Mutating a nanobody against a Shewanella antibiotic biosynthesis monooxygenase

The starting design was a nanobody (VHH) modelled against an antibiotic biosynthesis monooxygenase from an unclassified Shewanella, with its three CDR loops and some framework lying across the target's helices and strands.

Target, possibly one domain of the protein: MNKVTLTGYILVPEAELKAVIEALKVHSQLTKQEPGCLSFSVTQDASNPFKFYVSETFKNQQAFDHHQQRTSHSNWALVSKNVSRHYQFNSLIKD

Starting nanobody: QVQLQESGGGLVQAGGSLRLSCAASGNIRGLFGYGWYRQAPGKEREFVAAIFRSGSKDYADSVKGRFTISRDNAKNTVYLQMNSLKPEDTAVYYCASNYQTYWGQGTQVTVSS

Predicted starting complex, target first:
């Protein structure tokens, strides 16, 4: 069983910062409630208020696919549409 | 570095069809999901369709039954078959991969009434 770990950061446009911060609260709660979510952390950078570090771990690929499906239909998807994402994944290697 | 390149856009009359392609190149080992997004003039970019690593598919309500996403792993290419096109489908269509980490440059689709 291969865990899926996502790490990296997002950059938020200045005009959308307030909305993104508020939406992140709900997005974090909903993500942590997903059956296959093992951990979820989003932390604003101390020096750059528009940068947020992201670390997420999911039980397996199916759990991560469920996460993607849920978020694509959520308020987070709408609020975060202009956010740039800079992620790395531990399970990118295929057998 | 991963590059995504869309193609297949163009002008089509309402009711018509187009097939968009998204070719992936570069360090593509471990790519595990693709999505199509679109942005109409003066509007926010919105989700259209996704195909996950598992092969599962997802669609926005506005395109269900009309659009079909598929992938050809041998060609590292994802397709969006768009049928029964409406003027409201007019937009630049973007391909994205790996949870929106990589983006293509977009391809214009224009549906005339």
């Amino acid at each position: 069983m291969n865990k899926v770990t996502l790490t990296g950061y997002i950059l938020v446009p200045e005009a959308e910062l307030k909305a993104v911060i508020e939406a992140l609260k709900v997005h974090s709660q909903l993500t942590k409630q997903e059956p296959g979510c093992l951990s979820f952390s989003v932390t604003q950078d101390a020096s750059n208020p528009f940068k947020f570090y992201v670390s997420e771990t999911f039980k397996n690929q199916q759990a991560f696919d469920h996460h993607q499906q849920r978020t694509s239909h959520s308020n987070w998807a709408l609020v975060s549409k202009n956010v740039s994402r800079h992620y790395q994944f531990n399970s990118l290697i295929k057998d | 570095q991963v590059q995504l390149q869309e193609s297949g856009g163009g002008l089509v009359q309402a009711g018509g069809s187009l097939r968009l392609s998204c070719a992936a190149s570069g360090n593509i080992r471990g790519l595990f999901g693709y999505g199509w997004y679109r942005q109409a003039p003066g509007k926010e970019r919105e989700f259209v369709a996704a195909i996950f690593r598992s092969g599962s598919k997802d669609y926005a309500d506005s395109v269900k039954g009309r659009f079909t996403i598929s992938r050809d792993n041998a060609k590292n290419t994802v397709y969006l078959q768009m049928n029964s096109l409406k003027p409201e489908d007019t937009a630049v269509y973007y391909c994205a991969s790996n949870y929106q980490t990589y983006w293509g440059q977009g391809t214009q689709v224009t549906v005339s009434s």

Numbering is sequential along each chain and follows no antibody scheme. All structures and outcomes here were computed, and none was measured in an assay.

The nanobody's CDR2 lay along the target's helical stretch from Gln61 to His73, while CDR1 and CDR3 reached strand residues including Tyr87 and Phe89. Framework Glu44 formed a salt bridge with target Lys81. Each candidate was built on the best design so far, the working design, and compared with it.

The first candidate was F52L/S54H in CDR2. Phe52 had rested against target Asp65, Gln68 and Gln69, and Ser54 had hydrogen-bonded to Asp65 through both backbone and side chain. Computed binding went down sharply, and no reliable pose emerged. Losing the flat ring or crowding the serine's site could each have been responsible.

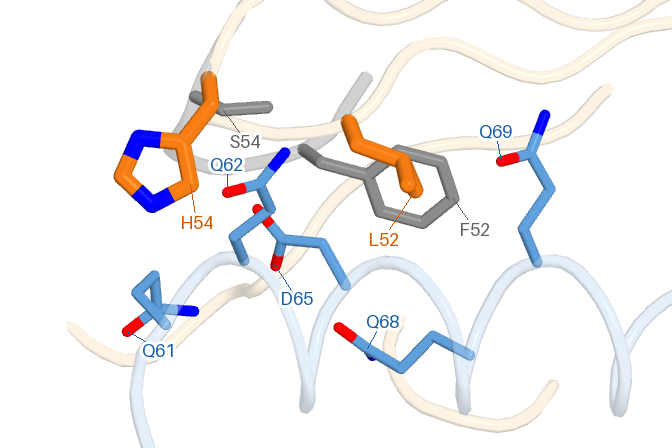
F52L/S54H beside target Asp65, Gln68 and Gln69, with old side chains gray, new ones orange and target residues blue. Dashes in these pictures mark polar contacts in a single prediction; a bond that most other predictions lack is treated as absent in the text.

S54A removed only the serine's hydroxyl, a partner of target Asp65. The result was a large predicted loss, with no dependable pose. Alanine adds no bulk, so the hydrogen bond to the carboxylate probably mattered in itself.

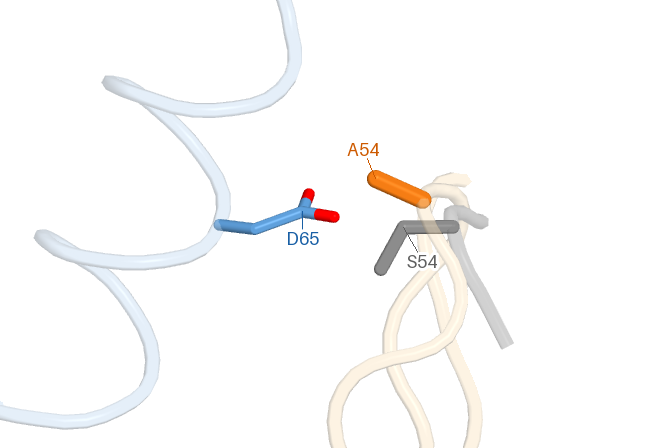
S54A beside target Asp65.

D58S/Y59H changed CDR2's Asp58, which had touched target Gln69 and hydrogen-bonded to His73, and Tyr59, which had only grazed His73. This was a poorer predicted binder, and its placement was uncertain. Serine may have been too short to reach His73, though the two mutations could not be separated.

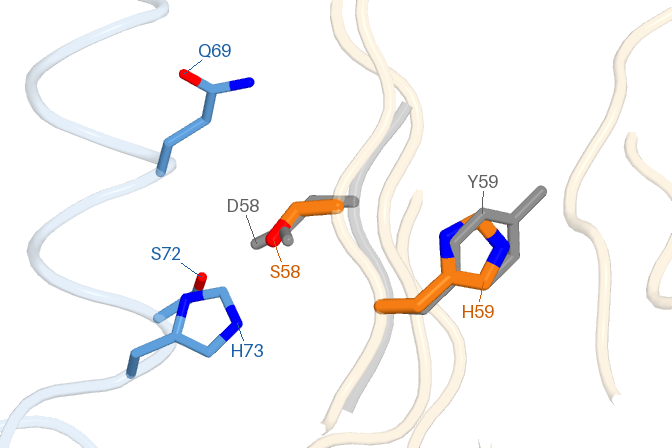
D58S/Y59H near target Gln69, Ser72 and His73.

G30L/D58Q replaced CDR1's Gly30, which had brushed target Leu92, along with Asp58, the partner of His73. Predicted affinity fell steeply, leaving no trustworthy pose. Glutamine lacks aspartate's charge, and leucine restricts a backbone that glycine leaves flexible, so either could have hurt.

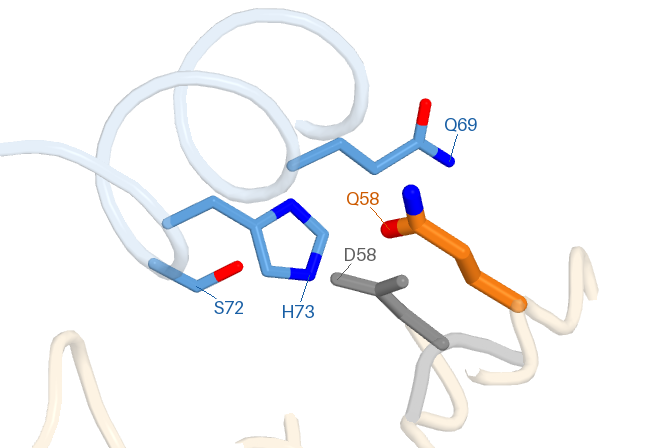
D58Q near target Gln69, Ser72 and His73.

In CDR3, Q100Y replaced a glutamine that had lain against target Arg85 and hydrogen-bonded to it. Computed binding dropped a long way, and the complex could not be placed with confidence. A rigid ring probably could not reproduce the flexible amide's fit against the arginine.

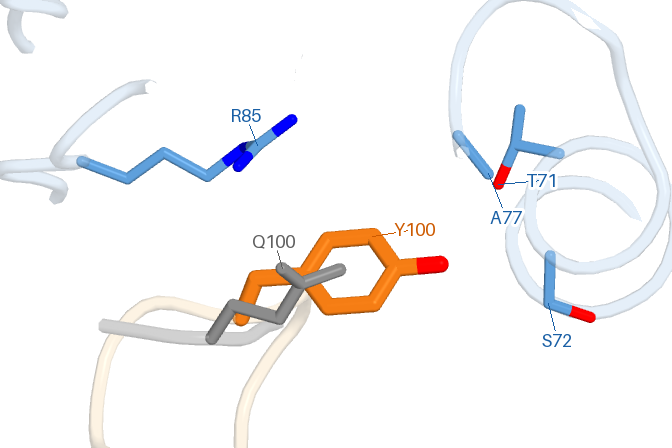
Q100Y with target Thr71, Ser72, Ala77 and Arg85.

L31W enlarged a CDR1 leucine that had made only glancing contact with target Leu92. Predicted affinity rose, and this became the working design. Trp31 had no consistent target contact, although its neighbor Phe32 now reached target Val4. The tryptophan may have shifted the loop, but the contacts did not establish that.

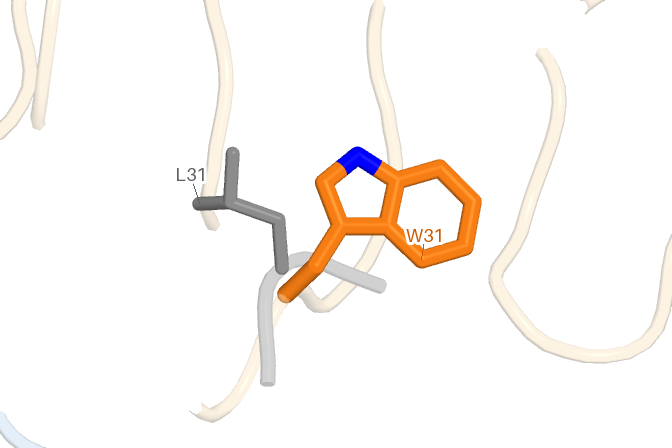
L31W, with no target residue close enough to be drawn.

F32H/Y99R changed two aromatic residues. CDR1's Phe32 had packed against target Val4, Gln61, Phe64 and Phe89. CDR3's Tyr99 had sat among target Leu6, Phe64, His67, Gln68 and Tyr87, hydrogen-bonding to His67. The pair gave a predicted gain and was carried forward.

His32 kept Val4 and Phe89 and added a hydrogen bond to Gln61. Arg99 kept Leu6, Gln68 and Tyr87, hydrogen-bonded to Gln68 and formed a salt bridge with target Glu56. Elsewhere, nanobody Ser56 gained a hydrogen bond to target Gln69, and Thr101 gained one to the backbone of target Tyr87. Both new side chains seemed to supply polar partners while preserving much of the packing, but neither could be credited alone.

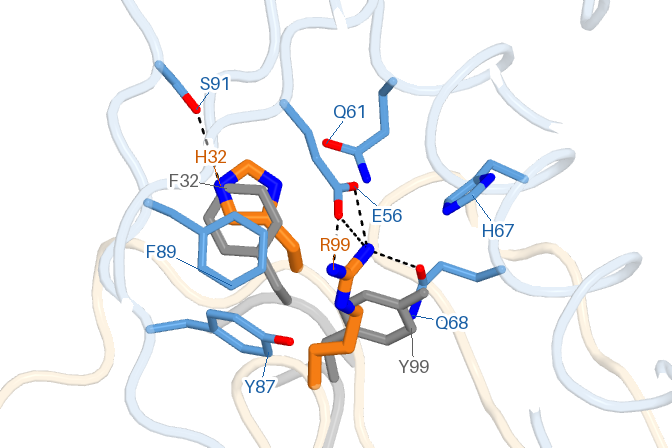
F32H/Y99R among target Glu56, Gln61, His67, Gln68, Tyr87 and Phe89.

S54Y/N98G altered the serine bonded to target Asp65 and a CDR3 asparagine that had leaned on target Phe89. It was a much poorer predicted binder, without a credible pose. Tyrosine may have displaced the Asp65 bond, and glycine may have loosened CDR3.

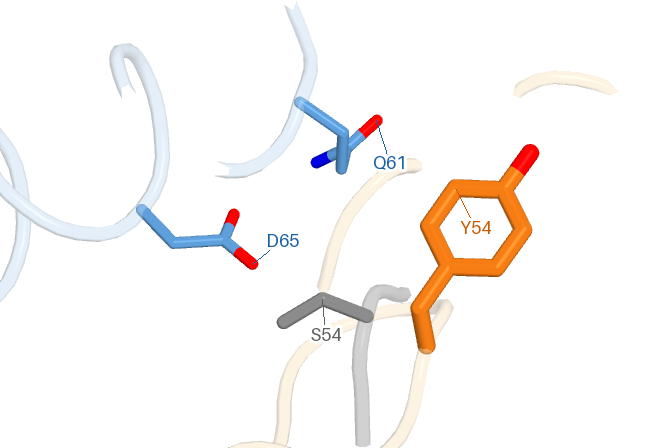
S54Y, laid onto the working design's pose, near target Gln61 and Asp65.

R99Y/Q100G/T101S rewrote three consecutive CDR3 positions. Arg99 had paired with target Glu56, Gln100 had touched Arg85, and Thr101 had contacted His86 and the Tyr87 backbone. A heavy predicted loss followed, with no settled pose. Tyrosine had fitted position 99 in the starting design, so the trouble may have come from giving up the salt bridge while also trimming both following residues.

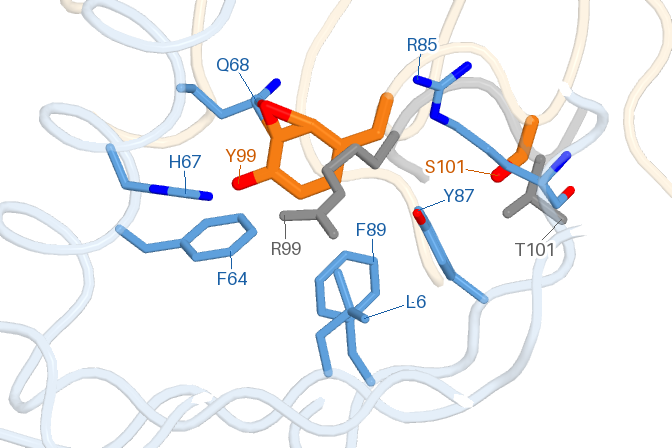
R99Y and T101S near target Leu6, Phe64, Arg85 and Tyr87.

N98S shortened the asparagine lying against target Phe89. Computed binding went down substantially. Ser98 only skimmed target Phe64, Gln68 and Phe89. Although Arg99 picked up Phe64, Gln100 lost Arg85 and Thr101 lost its bond to the Tyr87 backbone. Those knock-on changes suggested that Asn98 helped hold CDR3 against the strand.

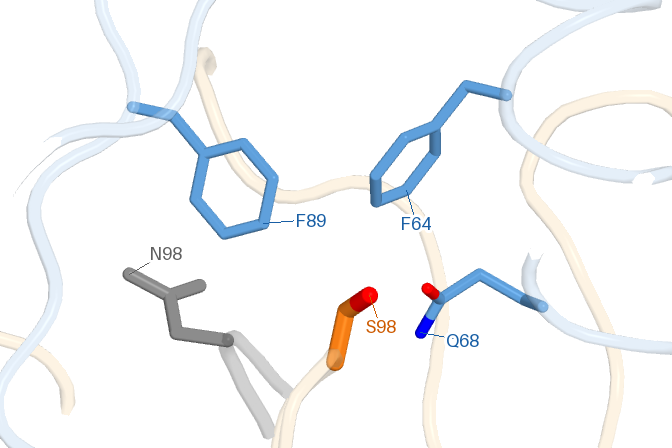
N98S with target Phe64, Gln68 and Phe89.

Y59R/N98E/R99K changed Tyr59, at the fringe of target His73, Asn98, against Phe89, and Arg99, paired with Glu56. Predicted affinity fell markedly, and the pose was unreliable. Lysine keeps the positive charge but lacks arginine's broad hydrogen-bonding head, while glutamate would bring a charge next to Phe89. Any of the three could have contributed.

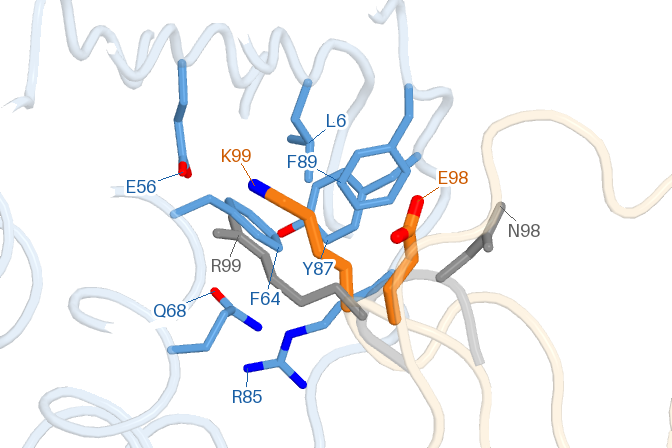
N98E and R99K, laid onto the working design's pose, near target Glu56, Tyr87 and Phe89.

R53N/N98D/R99H replaced CDR2's Arg53, which had touched target Gln61, together with Asn98 beside Phe89 and Arg99 at Glu56. The predicted loss was large. Asn53 still met Gln61, but Asp98 scarcely reached Tyr87 and Phe89, and His99 contacted Leu6, Phe64 and Tyr87 without a salt bridge. His32 gained a backbone hydrogen bond to Gln68 but lost Val4 and its Gln61 bond, and nanobody Ser56 lost its Gln69 bond. The missing charge pair and the wider rearrangement were both plausible causes.

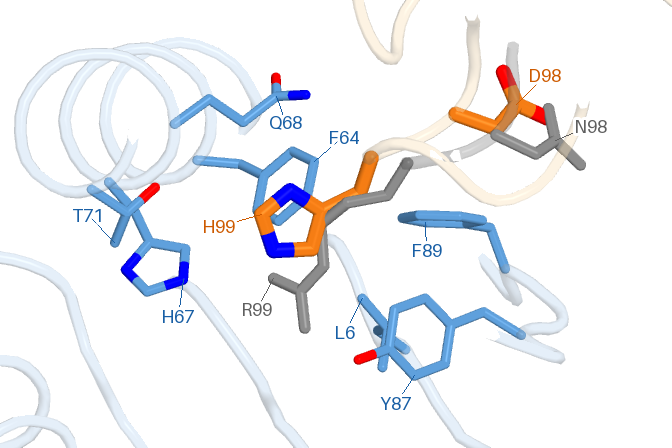
N98D and R99H among target Leu6, Phe64, Tyr87 and Phe89.

D58E/R99K kept the charges of Asp58, bonded to target His73, and Arg99, bridged to target Glu56. It proved a far poorer predicted binder, with no convincing pose. Charge alone was apparently not enough at one or both sites, where reach and shape probably counted too.

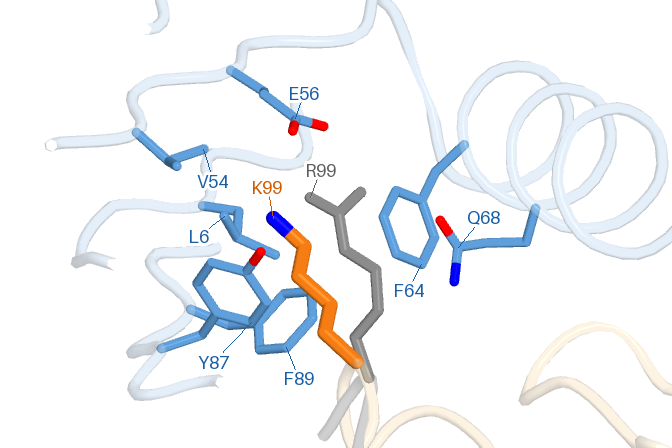
R99K, laid onto the working design's pose, near target Leu6, Glu56 and Tyr87.

S54Y was then tried alone, again replacing the serine bonded to target Asp65. Computed binding went down steeply. Tyr54 lay against target Gln61 and Gln62 and made no bond to Asp65. His32 also lost target Val4, Ser56 its bond to Gln69, and Thr101 its contact with His86. Together with the alanine result, this suggested that the site needed a hydroxyl held close to the backbone.

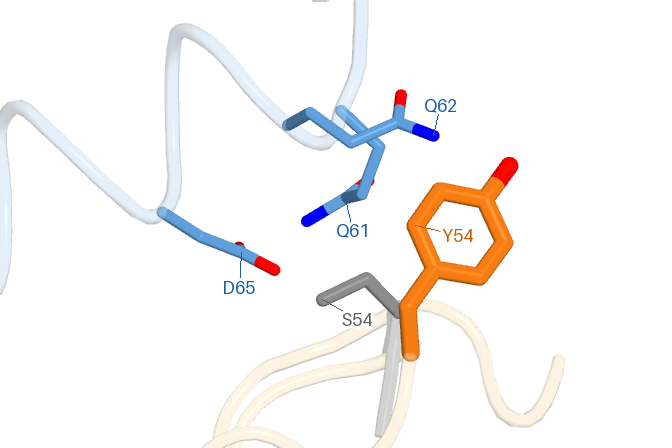
S54Y with target Gln61, Gln62 and Asp65.

G30N/F52Y/S56T spanned CDR1 and CDR2. Gly30 had by now been grazing target Phe89, Phe52 had covered Asp65, Gln68 and Gln69, and nanobody Ser56 had hydrogen-bonded to Gln69. Predicted affinity rose, making this the new working design. Asn30 hydrogen-bonded to the Phe89 backbone, and Tyr52 kept all three of the ring's contacts. Thr56 retained only a light touch on Gln69, and Arg99 lost its bond to Gln68. The new bond to the strand was a plausible source of the gain, though no candidate isolated it.

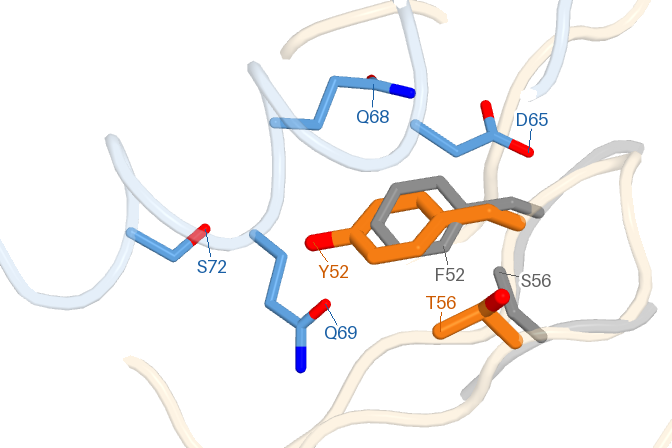
F52Y and S56T near target Asp65, Gln68, Gln69 and Ser72.

Y52R/T101Y replaced the ring over target Asp65, Gln68 and Gln69 and the threonine bonded to the backbone of target Tyr87. This brought a large predicted loss and no reliable pose. Arginine may have packed less well on the helix, or tyrosine may have crowded the strand.

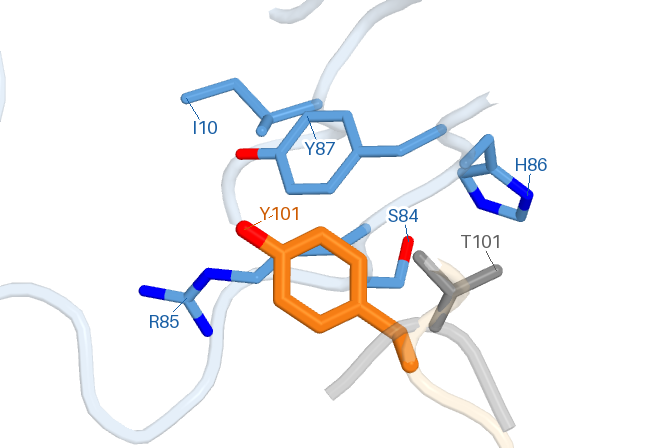
T101Y, laid onto the working design's pose, near target Arg85, His86 and Tyr87.

The best design overall carried G30N/L31W/F32H/F52Y/S56T/Y99R. It was a far better predicted binder than the start, with a confidently modelled interface.

Final nanobody: QVQLQESGGGLVQAGGSLRLSCAASGNIRNWHGYGWYRQAPGKEREFVAAIYRSGTKDYADSVKGRFTISRDNAKNTVYLQMNSLKPEDTAVYYCASNRQTYWGQGTQVTVSS

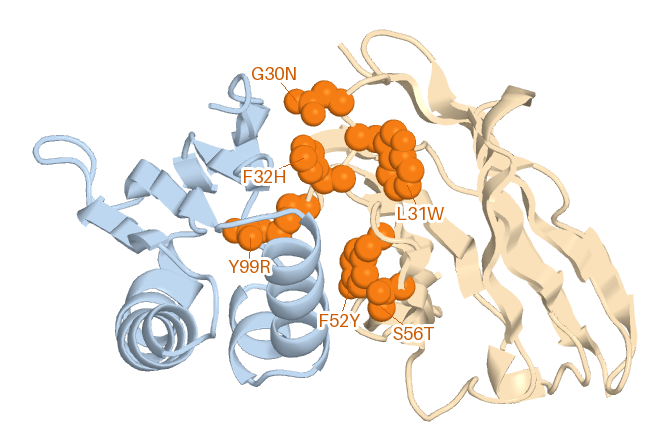
The final complex, with the target pale blue, the nanobody pale orange and side chains that differ from the start as orange spheres.

On the target's helical side, the predictions favored a small hydroxyl at nanobody position 54 for Asp65, an aromatic ring at 52 over Asp65, Gln68 and Gln69, and aspartate at 58 for His73. Toward the strands, they favored arginine at 99, which finally packed against Leu6 and Tyr87, bridged to Glu56 and hydrogen-bonded to His67. Around it, they favored asparagine at 98 against Phe89, glutamine at 100 against Arg85 and threonine at 101 by the Tyr87 backbone. In CDR1, the preferred set was Asn30 for the Phe89 backbone, Trp31 with no steady contact, and His32 to combine packing with a bond to Gln61.

The clearest things to avoid, each a large predicted loss on its own, were alanine or tyrosine at 54, serine at 98 and tyrosine at 100. The preferences at 30, 32, 52, 58, 99 and 101 were less certain because they came only from combined mutations. Even so, the pair of charge-preserving swaps at 58 and 99 suggested that this target needed polar groups at the right distance as well as with the right charge.